The target is the HTH-type transcriptional activator AllS from Vibrio, possibly a single domain of it.

Target sequence: MLICPRLDTLPHDVKVETLGSISFIWVAATDHYVHKRRGVFDEEARLKYRIIAISDTAREQPPLSVNILHKQPRMTVTTMAAKCEALVDGLGIGTLPKQVADAYIEQGKLRLIDGTDTRTSELVLAWRRNKMGEAKSWCIQYLKKHWHMI

Starting binder, the first reference: SNYKHIDLFVPITDEDELLEFIKKLIAIFFRDGDDDDDDGIIFIHIMLLNGDDAFLDIDLKTKKATAEFYKPNGPNKTESFDEKSVSKYRN

The predicted pose of the binder on its target:
């Protein structure tokens, strides 16, 4: 079972359930030198800055690495808490869920990187055609209910 | 499957509500297993919309689980669970 942004192409033996949507914004520490640049934050501009990325698995296959350019310097952390700490400490740039980032921006600890867009992704649960167990079914219904209440 | 990894974004910010969610999820996994598999390990990374994390490690064979809680710049905590500690959440 995997919760990830919606994919354009799925293998024929995979089923998908949409759980909700989440928006991500590009941020860095308020005094990070990225904020001295001007213009569009394209791929070439991004390559100049270390990205802070979360490793999604201890065992393999991190789905969140889609935001990393192949030549971009990077620092990998294992938790969102550590990503927030590294961003606040000015160790790099990265994306956060808008709700998480906005709290730090209100505190003056992080700042939106000028020239970036908010990216909204659907959160989907993908699984093979195997019968879904009760725990996963309960978890899906719980998350769908609570996500709509936000 | 020998291992299962689940990533969740969870819209919970209250610690007591989060703990209730975790206990219920563990209890159902202990009761029913996962996708007709009842002797594997389920790893769940919970990411909260307040920037906190929890990591669940659920052993279906031994029916023991742990949760590790992470806060930015805060102390980390670990809690352990077994069938007795989650028994009221089986239903």
């Amino acid at each position: 079972m995997l919760i990830c942004p919606r994919l354009d192409t799925l293998p024929h033996d995979v089923k998908v359930e949409t759980l909700g949507s989440i928006s991500f914004i590009w941020v860095a520490a308020t005094d990070h030198y990225v904020h001295k640049r001007r213009g569009v934050f394209d791929e070439e501009a991004r390559l100049k800055y270390r990205i802070i990325a979360i490793s999604d698995t201890a065992r393999e296959q991190p789905p969140l690495s889609v935001n990393i350019l192949h030549k971009q310097p990077r620092m990998t952390v294992t938790t969102m808490a550590a990503k927030c700490e590294a961003l606040v400490d000015g160790l790099g740039i990265g994306t956060l869920p808008k709700q998480v980032a906005d709290a730090y921006i209100e505190q003056g600890k992080l700042r939106l990187i000028d020239g970036t867009d908010t990216r909204t992704s659907e959160l989907v649960l993908a699984w093979r055609r195997n019968k879904m167990g009760e725990a996963k079914s309960w978890c899906i219904q719980y998350l769908k209910k609570h996500w709509h209440m936000i | 499957s020998n291992y299962k990894h689940i990533d969740l974004f969870v819209p919970i910010t209250d610690e007591d509500e989060l703990l209730e969610f975790i206990k219920k999820l563990i209890a159902i996994f202990f009761r029913d297993g996962d996708d007709d598999d009842d002797d594997g390990i389920i790893f769940i990374h919970i990411m909260l919309l307040n920037g906190d994390d929890a990591f669940l490690d659920i052993d279906l064979k031994t029916k023991k689980a742990t949760a590790e809680f992470y806060k930015p710049n805060g102390p980390n905590k670990t809690e352990s669970f077994d069938e007795k500690s989650v028994s009221k959440y089986r239903n």

Every structure and every binding outcome described here is computed; no laboratory affinity measurement stands behind any of them.

## Mutant 1: positions 29 and 51

For the mutant with F to L at position 29 and G to V at position 51, the predicted binding affinity declines sharply. The reference stays the starting design. There, F29 sits on the binder's first helix against the target's A135, while G51, on the third strand, pairs backbone to backbone with the target's A81. In the mutant, the model no longer places either residue with confidence. Valine's added bulk may disturb the pairing at A81, but the two mutations were made together, so neither can be blamed alone.

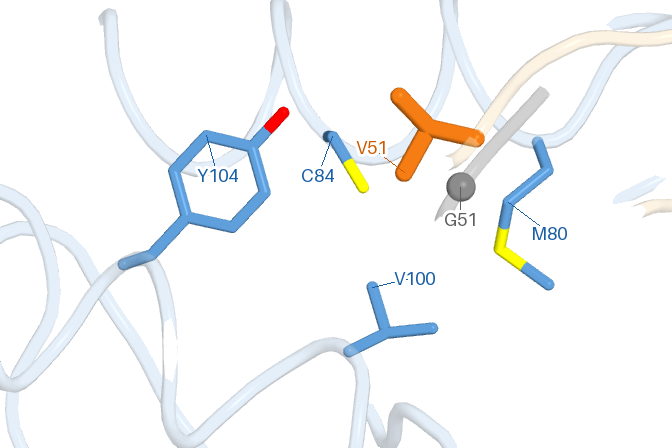
G to V at position 51, with the old side chain in gray, the new one in orange and the target's M80, C84, V100 and Y104 in blue. Each close-up shows one of several predicted models, with close polar atoms joined by dashes; some don't hold up in repeat predictions, and the text doesn't count them.

## Mutant 2: positions 49 and 51

From what the model says, L to F at position 49 with G to T at position 51 likely diminishes binding, and by a wide margin. The starting design remains the reference. Its L49, in a loop, rests against the target's Q99, and G51 again supplies the backbone pairing with A81. Neither new residue settles into a trustworthy position. Threonine, like valine, brings a branched side chain to a place where glycine has none, which may be the difficulty, though the phenylalanine next door could equally be at fault.

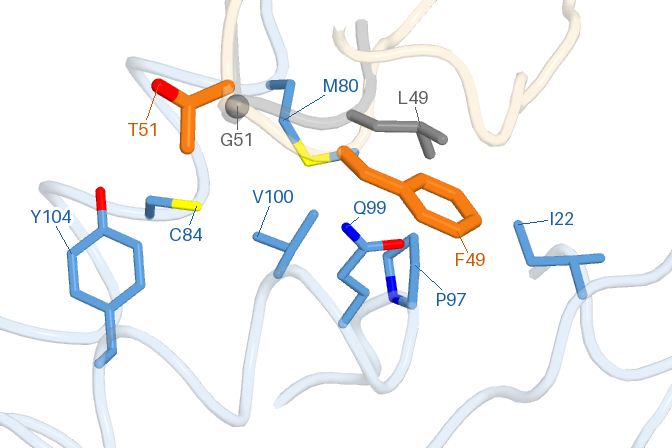
L to F at position 49 and G to T at position 51, near the target's I22, M80, C84, P97, Q99, V100 and Y104.

## Mutant 3: position 48

With L to M at position 48, the affinity of the binder for the target is predicted to rise, and this mutant becomes the reference. Position 48 lies on the binder's second strand, and both the leucine and the methionine make only faint contact with the target's M80 and V100. The other changes are at the binder's F9, which gains the target's P97 but loses F24 and M80. Those contacts do not account for the gain. Both side chains are hydrophobic and similar in size, so this is a gentle substitution.

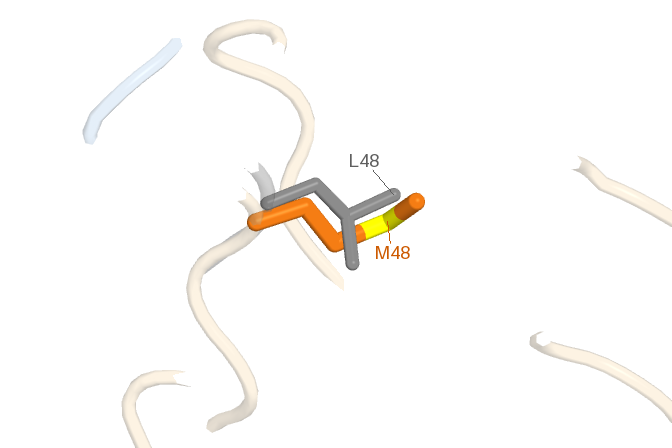
L to M at position 48, where no target residue is close enough to be drawn.

## Mutant 4: position 50

For the N to L variant at position 50, the predicted binding affinity declines sharply, and the reference is unchanged. N50 is a loop residue just before G51, with no more than a light touch on the target's V100. With leucine there, the model loses its confident placement of the residue. So little contact was at stake that the interface cannot explain the size of the loss. A hydrophobic side chain may simply suit this loop poorly where a polar one was tolerated.

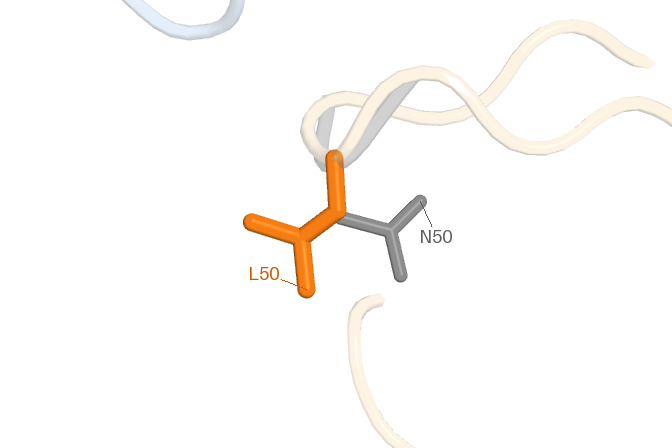
N to L at position 50, where no target residue is close enough to be drawn.

## Mutant 5: positions 2, 7 and 9

From what the model says, the combination of N to K at position 2, D to N at position 7 and F to I at position 9 likely diminishes binding. The reference stays put. Position 2 has no steady target contact before or after. On the first strand, D7 pairs with the backbone of the target's I3, touches L2 and forms a salt bridge with R59, though it also sits near the like-charged D56; N7 keeps only a faint contact with I3. F9 touches the target's I22, P97, L123 and W147, with its backbone hydrogen-bonded to W147, whereas I9 keeps only a contact with W147. Isoleucine, smaller and not aromatic, probably fills this hydrophobic site less well, but the three mutations are not separated.

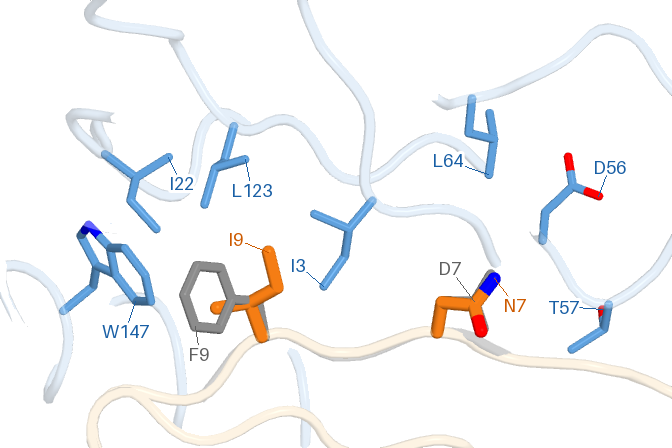
F to I at position 9 and D to N at position 7, near the target's I3, I22, D56, T57, L64, L123 and W147.

## Mutant 6: position 28

With I to L at position 28, the affinity of the binder for the target is predicted to rise, and leucine is carried forward. Position 28 is on the first helix. I28 touches the target's E134, A135 and W138; L28 keeps A135 and W138 and lets go of E134. Nearby, the binder's F21 gains the target's L143, while D32 loses its contact with E134. Leucine has the same size and greasiness as isoleucine but a different shape, which may suit the hydrophobic pair A135 and W138 better.

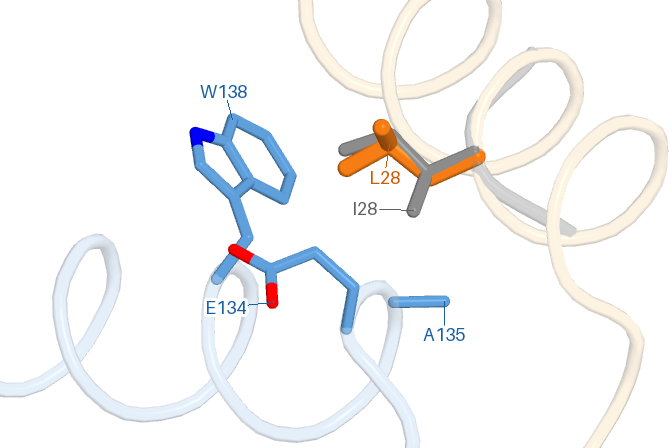
I to L at position 28, near the target's E134, A135 and W138.

## Mutant 7: positions 4 and 5

For the variant with K to E at position 4 and H to R at position 5, the binding affinity is predicted to improve, and both mutations join the reference. Both positions are on the first strand. K4 lies close to the target's K136, positive against positive; E4 forms a salt bridge with it instead. At position 5, the light contact with M1 persists and the one with D56 goes. Elsewhere, the binder's R31 gains a salt bridge with the target's E134, while D34 and D35 give up theirs with K136. Replacing repulsion with attraction at position 4 is a plausible reason for the gain, though H to R came along with it.

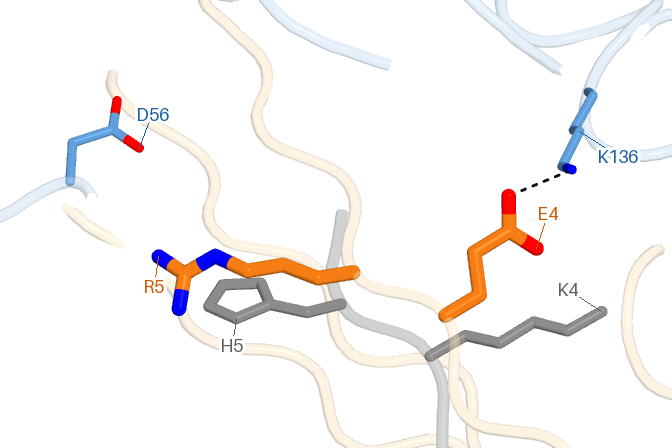
H to R at position 5 and K to E at position 4, near the target's D56 and K136.

## Mutant 8: positions 8, 71 and 72

From what the model says, L to E at position 8, K to M at position 71 and P to I at position 72 together likely diminish binding. The reference holds. L8, on the first strand, contacts the target's M1 and C139; E8 touches I3 instead. In the loop after the fourth strand, position 71 loses a faint contact with A81 and E85, while I72 keeps P72's contact with A81 and adds Y104. The binder also loses D7's backbone pairing with M1 and F9's backbone hydrogen bond to W147. A charged side chain among hydrophobic neighbors is the likeliest problem, though the trio is not separated.

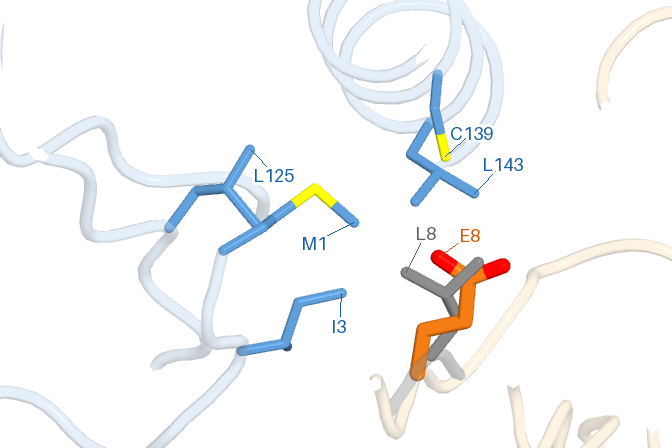
L to E at position 8, near the target's M1, I3, L125, C139 and L143.

## Mutant 9: positions 7, 18 and 79

With D to N at position 7, L to N at position 18 and E to Q at position 79, the affinity of the binder for the target is predicted to rise, and all three mutations are kept. Positions 18 and 79 have no steady target contact in either version. D7 pairs with the backbone of the target's M1 but lies near the like-charged D56. N7 retains that pairing, extends it to L2 and no longer carries the charge. Relief of repulsion may help, although some contacts elsewhere are lost, including F21's neighbor L25 against A135. The same D to N change also appeared in the losing mutant 5, in other company and on an earlier reference.

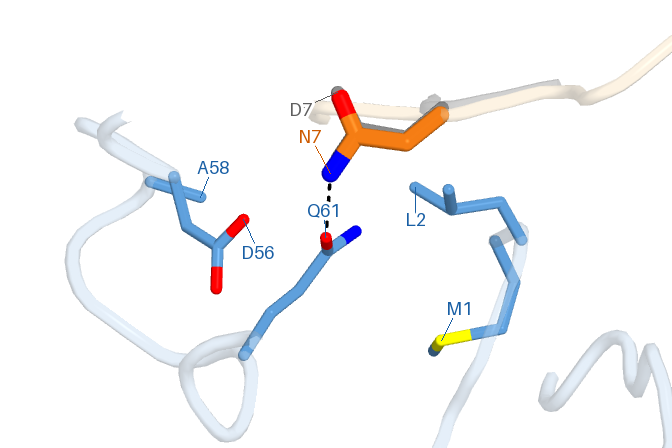
D to N at position 7, near the target's M1, L2, D56, A58 and Q61.

## Mutant 10: positions 31 and 70

For the variant with R to K at position 31 and Y to L at position 70, the predicted binding affinity holds steady, so the reference is not replaced. On the first helix, R31 forms a salt bridge with the target's E134, and K31 preserves it. On the fourth strand, Y70 rests on the target's T79, while L70 makes only slight contact with T79 and A81. The binder's F9 also loses M80, but I12 gains Y142 and H45 gains T79. Keeping the positive charge opposite E134 probably helps the mutant hold level.

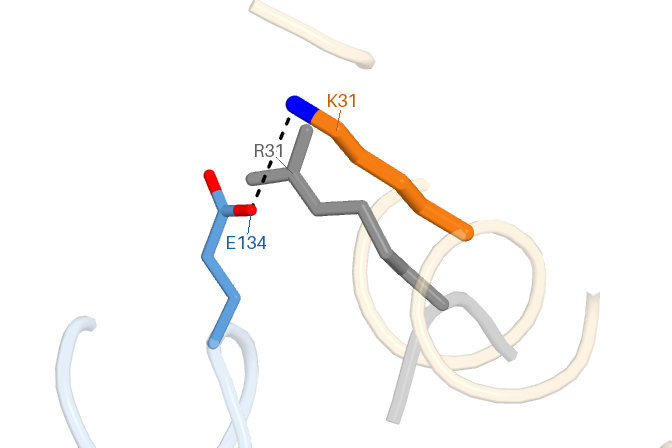
R to K at position 31, near the target's E134.

## Mutant 11: positions 8 and 47

From what the model says, L to F at position 8 with M to S at position 47 likely diminishes binding, and heavily. The reference stays as it was. L8 contacts the target's C139 and L143; F8 keeps both and adds M1 and I3. On the second strand, M47 rests against the target's M80, and S47 has no steady contact at all. The binder's N7 loses its backbone pairing with M1, and D32 loses its side-chain hydrogen bond to the backbone of E134. Small, polar serine is a poor stand-in for methionine beside M80, but this pair alone cannot divide the blame.

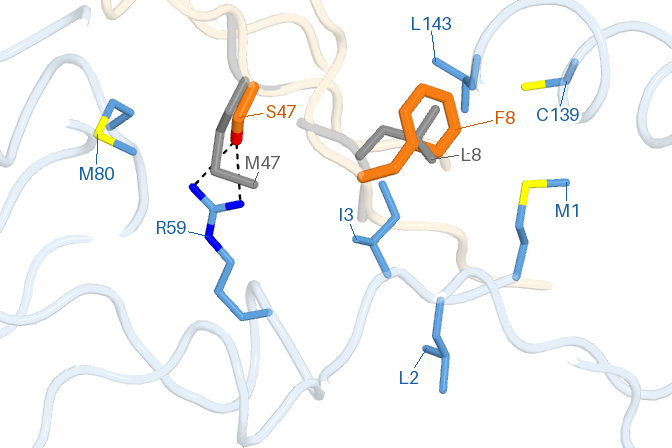
L to F at position 8 and M to S at position 47, near the target's M1, L2, I3, R59, M80, C139 and L143.

## Mutant 12: position 8

With L to F at position 8 alone, the affinity of the binder for the target is predicted to fall, though less drastically than in the previous pair. The reference keeps its leucine. F8 contacts the target's I3 and C139 but gives up L143, and N7 again loses its backbone pairing with M1, gaining a hydrogen bond to T57. This mutant isolates the phenylalanine: it is unfavorable by itself. Its larger ring may crowd the first strand enough to cost that pairing.

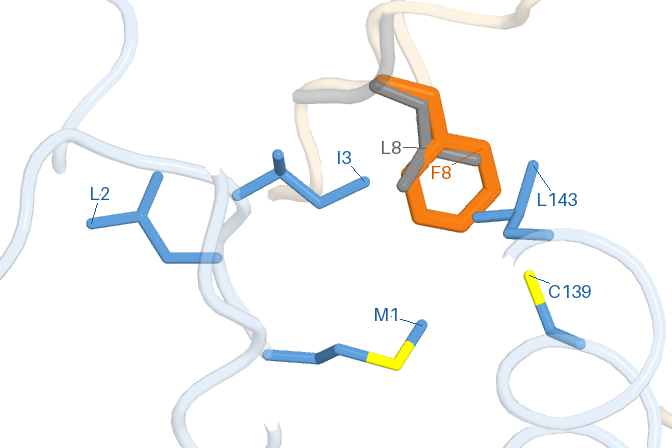
L to F at position 8, near the target's M1, L2, I3, C139 and L143.

## Mutant 13: positions 25 and 29

For the variant with L to Y at position 25 and F to L at position 29, the predicted binding affinity holds steady, and the reference remains. Both positions are on the first helix. Y25 keeps L25's contacts with the target's W138 and C139 and adds A135. L29 keeps F29's contact with A135 but drops K136. The binder's D35 gains a side-chain hydrogen bond to the backbone of G133, while N7 loses its pairing with M1. Gains and losses may roughly cancel.

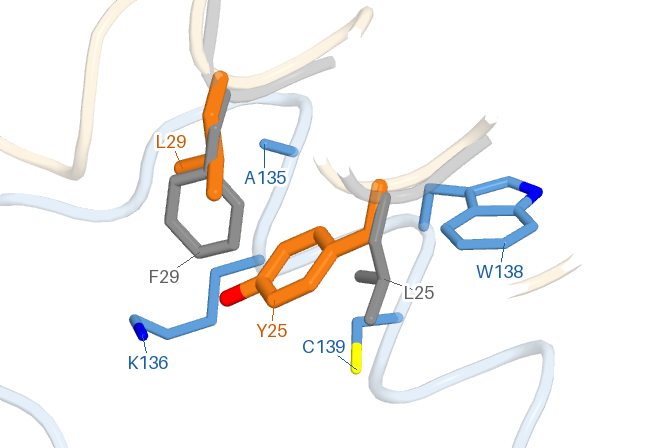
L to Y at position 25 and F to L at position 29, near the target's A135, K136, W138 and C139.

## Mutant 14: positions 29 and 55

From what the model says, F to I at position 29 with F to K at position 55 likely enhances binding, and both mutations enter the reference. F29 contacts the target's A135 and K136; I29 turns to M132. On the third strand, F55 rests on the target's T79, whereas the side chain of K55 hydrogen-bonds to the backbone of T78. The binder's E4 trades its salt bridge with K136 for contacts with W127 and R128, including a hydrogen bond to the backbone of R128. The new polar contact from K55, impossible for phenylalanine's side chain, may contribute, but the two mutations are not told apart.

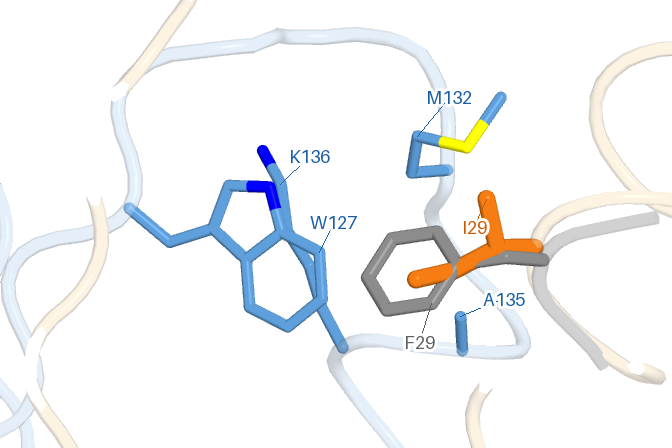
F to I at position 29, near the target's W127, M132, A135 and K136.

## Mutant 15: position 36

With D to N at position 36, the affinity of the binder for the target is predicted to stay where it was, and the reference keeps its aspartate. D36, in the loop after the first helix, only grazes the target's K131. The side chain of N36 hydrogen-bonds to the backbone of K131, and the binder's L25 gains W127. The new hydrogen bond may be offset by the loss of a negative charge near a lysine.

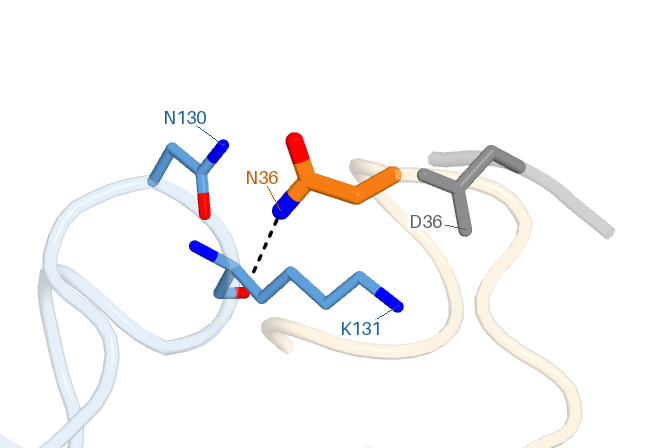
D to N at position 36, near the target's N130 and K131.

## The final design

The best design overall is mutant 14, predicted to bind far better than the starting design.

Final binder sequence: SNYERINLFVPITDEDENLEFIKKLIALIFRDGDDDDDDGIIFIHIMMLNGDDAKLDIDLKTKKATAEFYKPNGPNKTQSFDEKSVSKYRN

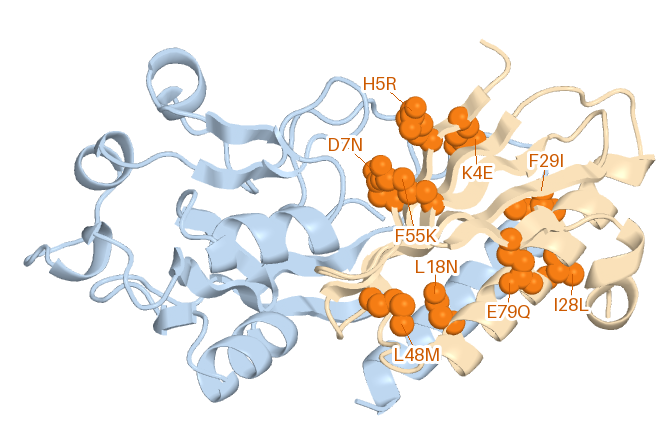
The whole final complex, with the target in pale blue, the binder in pale orange and the side chains that differ from the start as orange spheres.

## What this target wants from a binder

The predictions favor a hydrophobic first strand. F9 reaches the target's I22, P97, L123 and W147, and its one replacement, by isoleucine, came in a losing combination. At position 8, leucine is preferred: phenylalanine loses on its own, and glutamate lost in company. Position 7 favors a residue that keeps the backbone pairing with M1 without adding charge near D56, though asparagine's record is mixed. Position 4 appears to favor glutamate near K136 and R128, with the caveat that it arrived alongside R5.

On the first helix, leucine at 28 is the clearest preference, set against A135 and W138. Position 29 accepts isoleucine, while leucine there gave no gain in either combination. A positive charge at 31 suits E134, whether arginine or lysine.

Around the target's M80 and A81, the predictions favor methionine at 47, glycine at 51 and asparagine at 50. Leucine at 50 is costly by itself; the evidence at 47 and 51 comes only from combinations. Methionine at 48 helps for reasons the contacts do not show, and lysine at 55 may help through the backbone of T78.

What to avoid, then, is bulk at 51, a greasy side chain at 50, charge or an aromatic ring at 8, and like charges facing K136 or D56.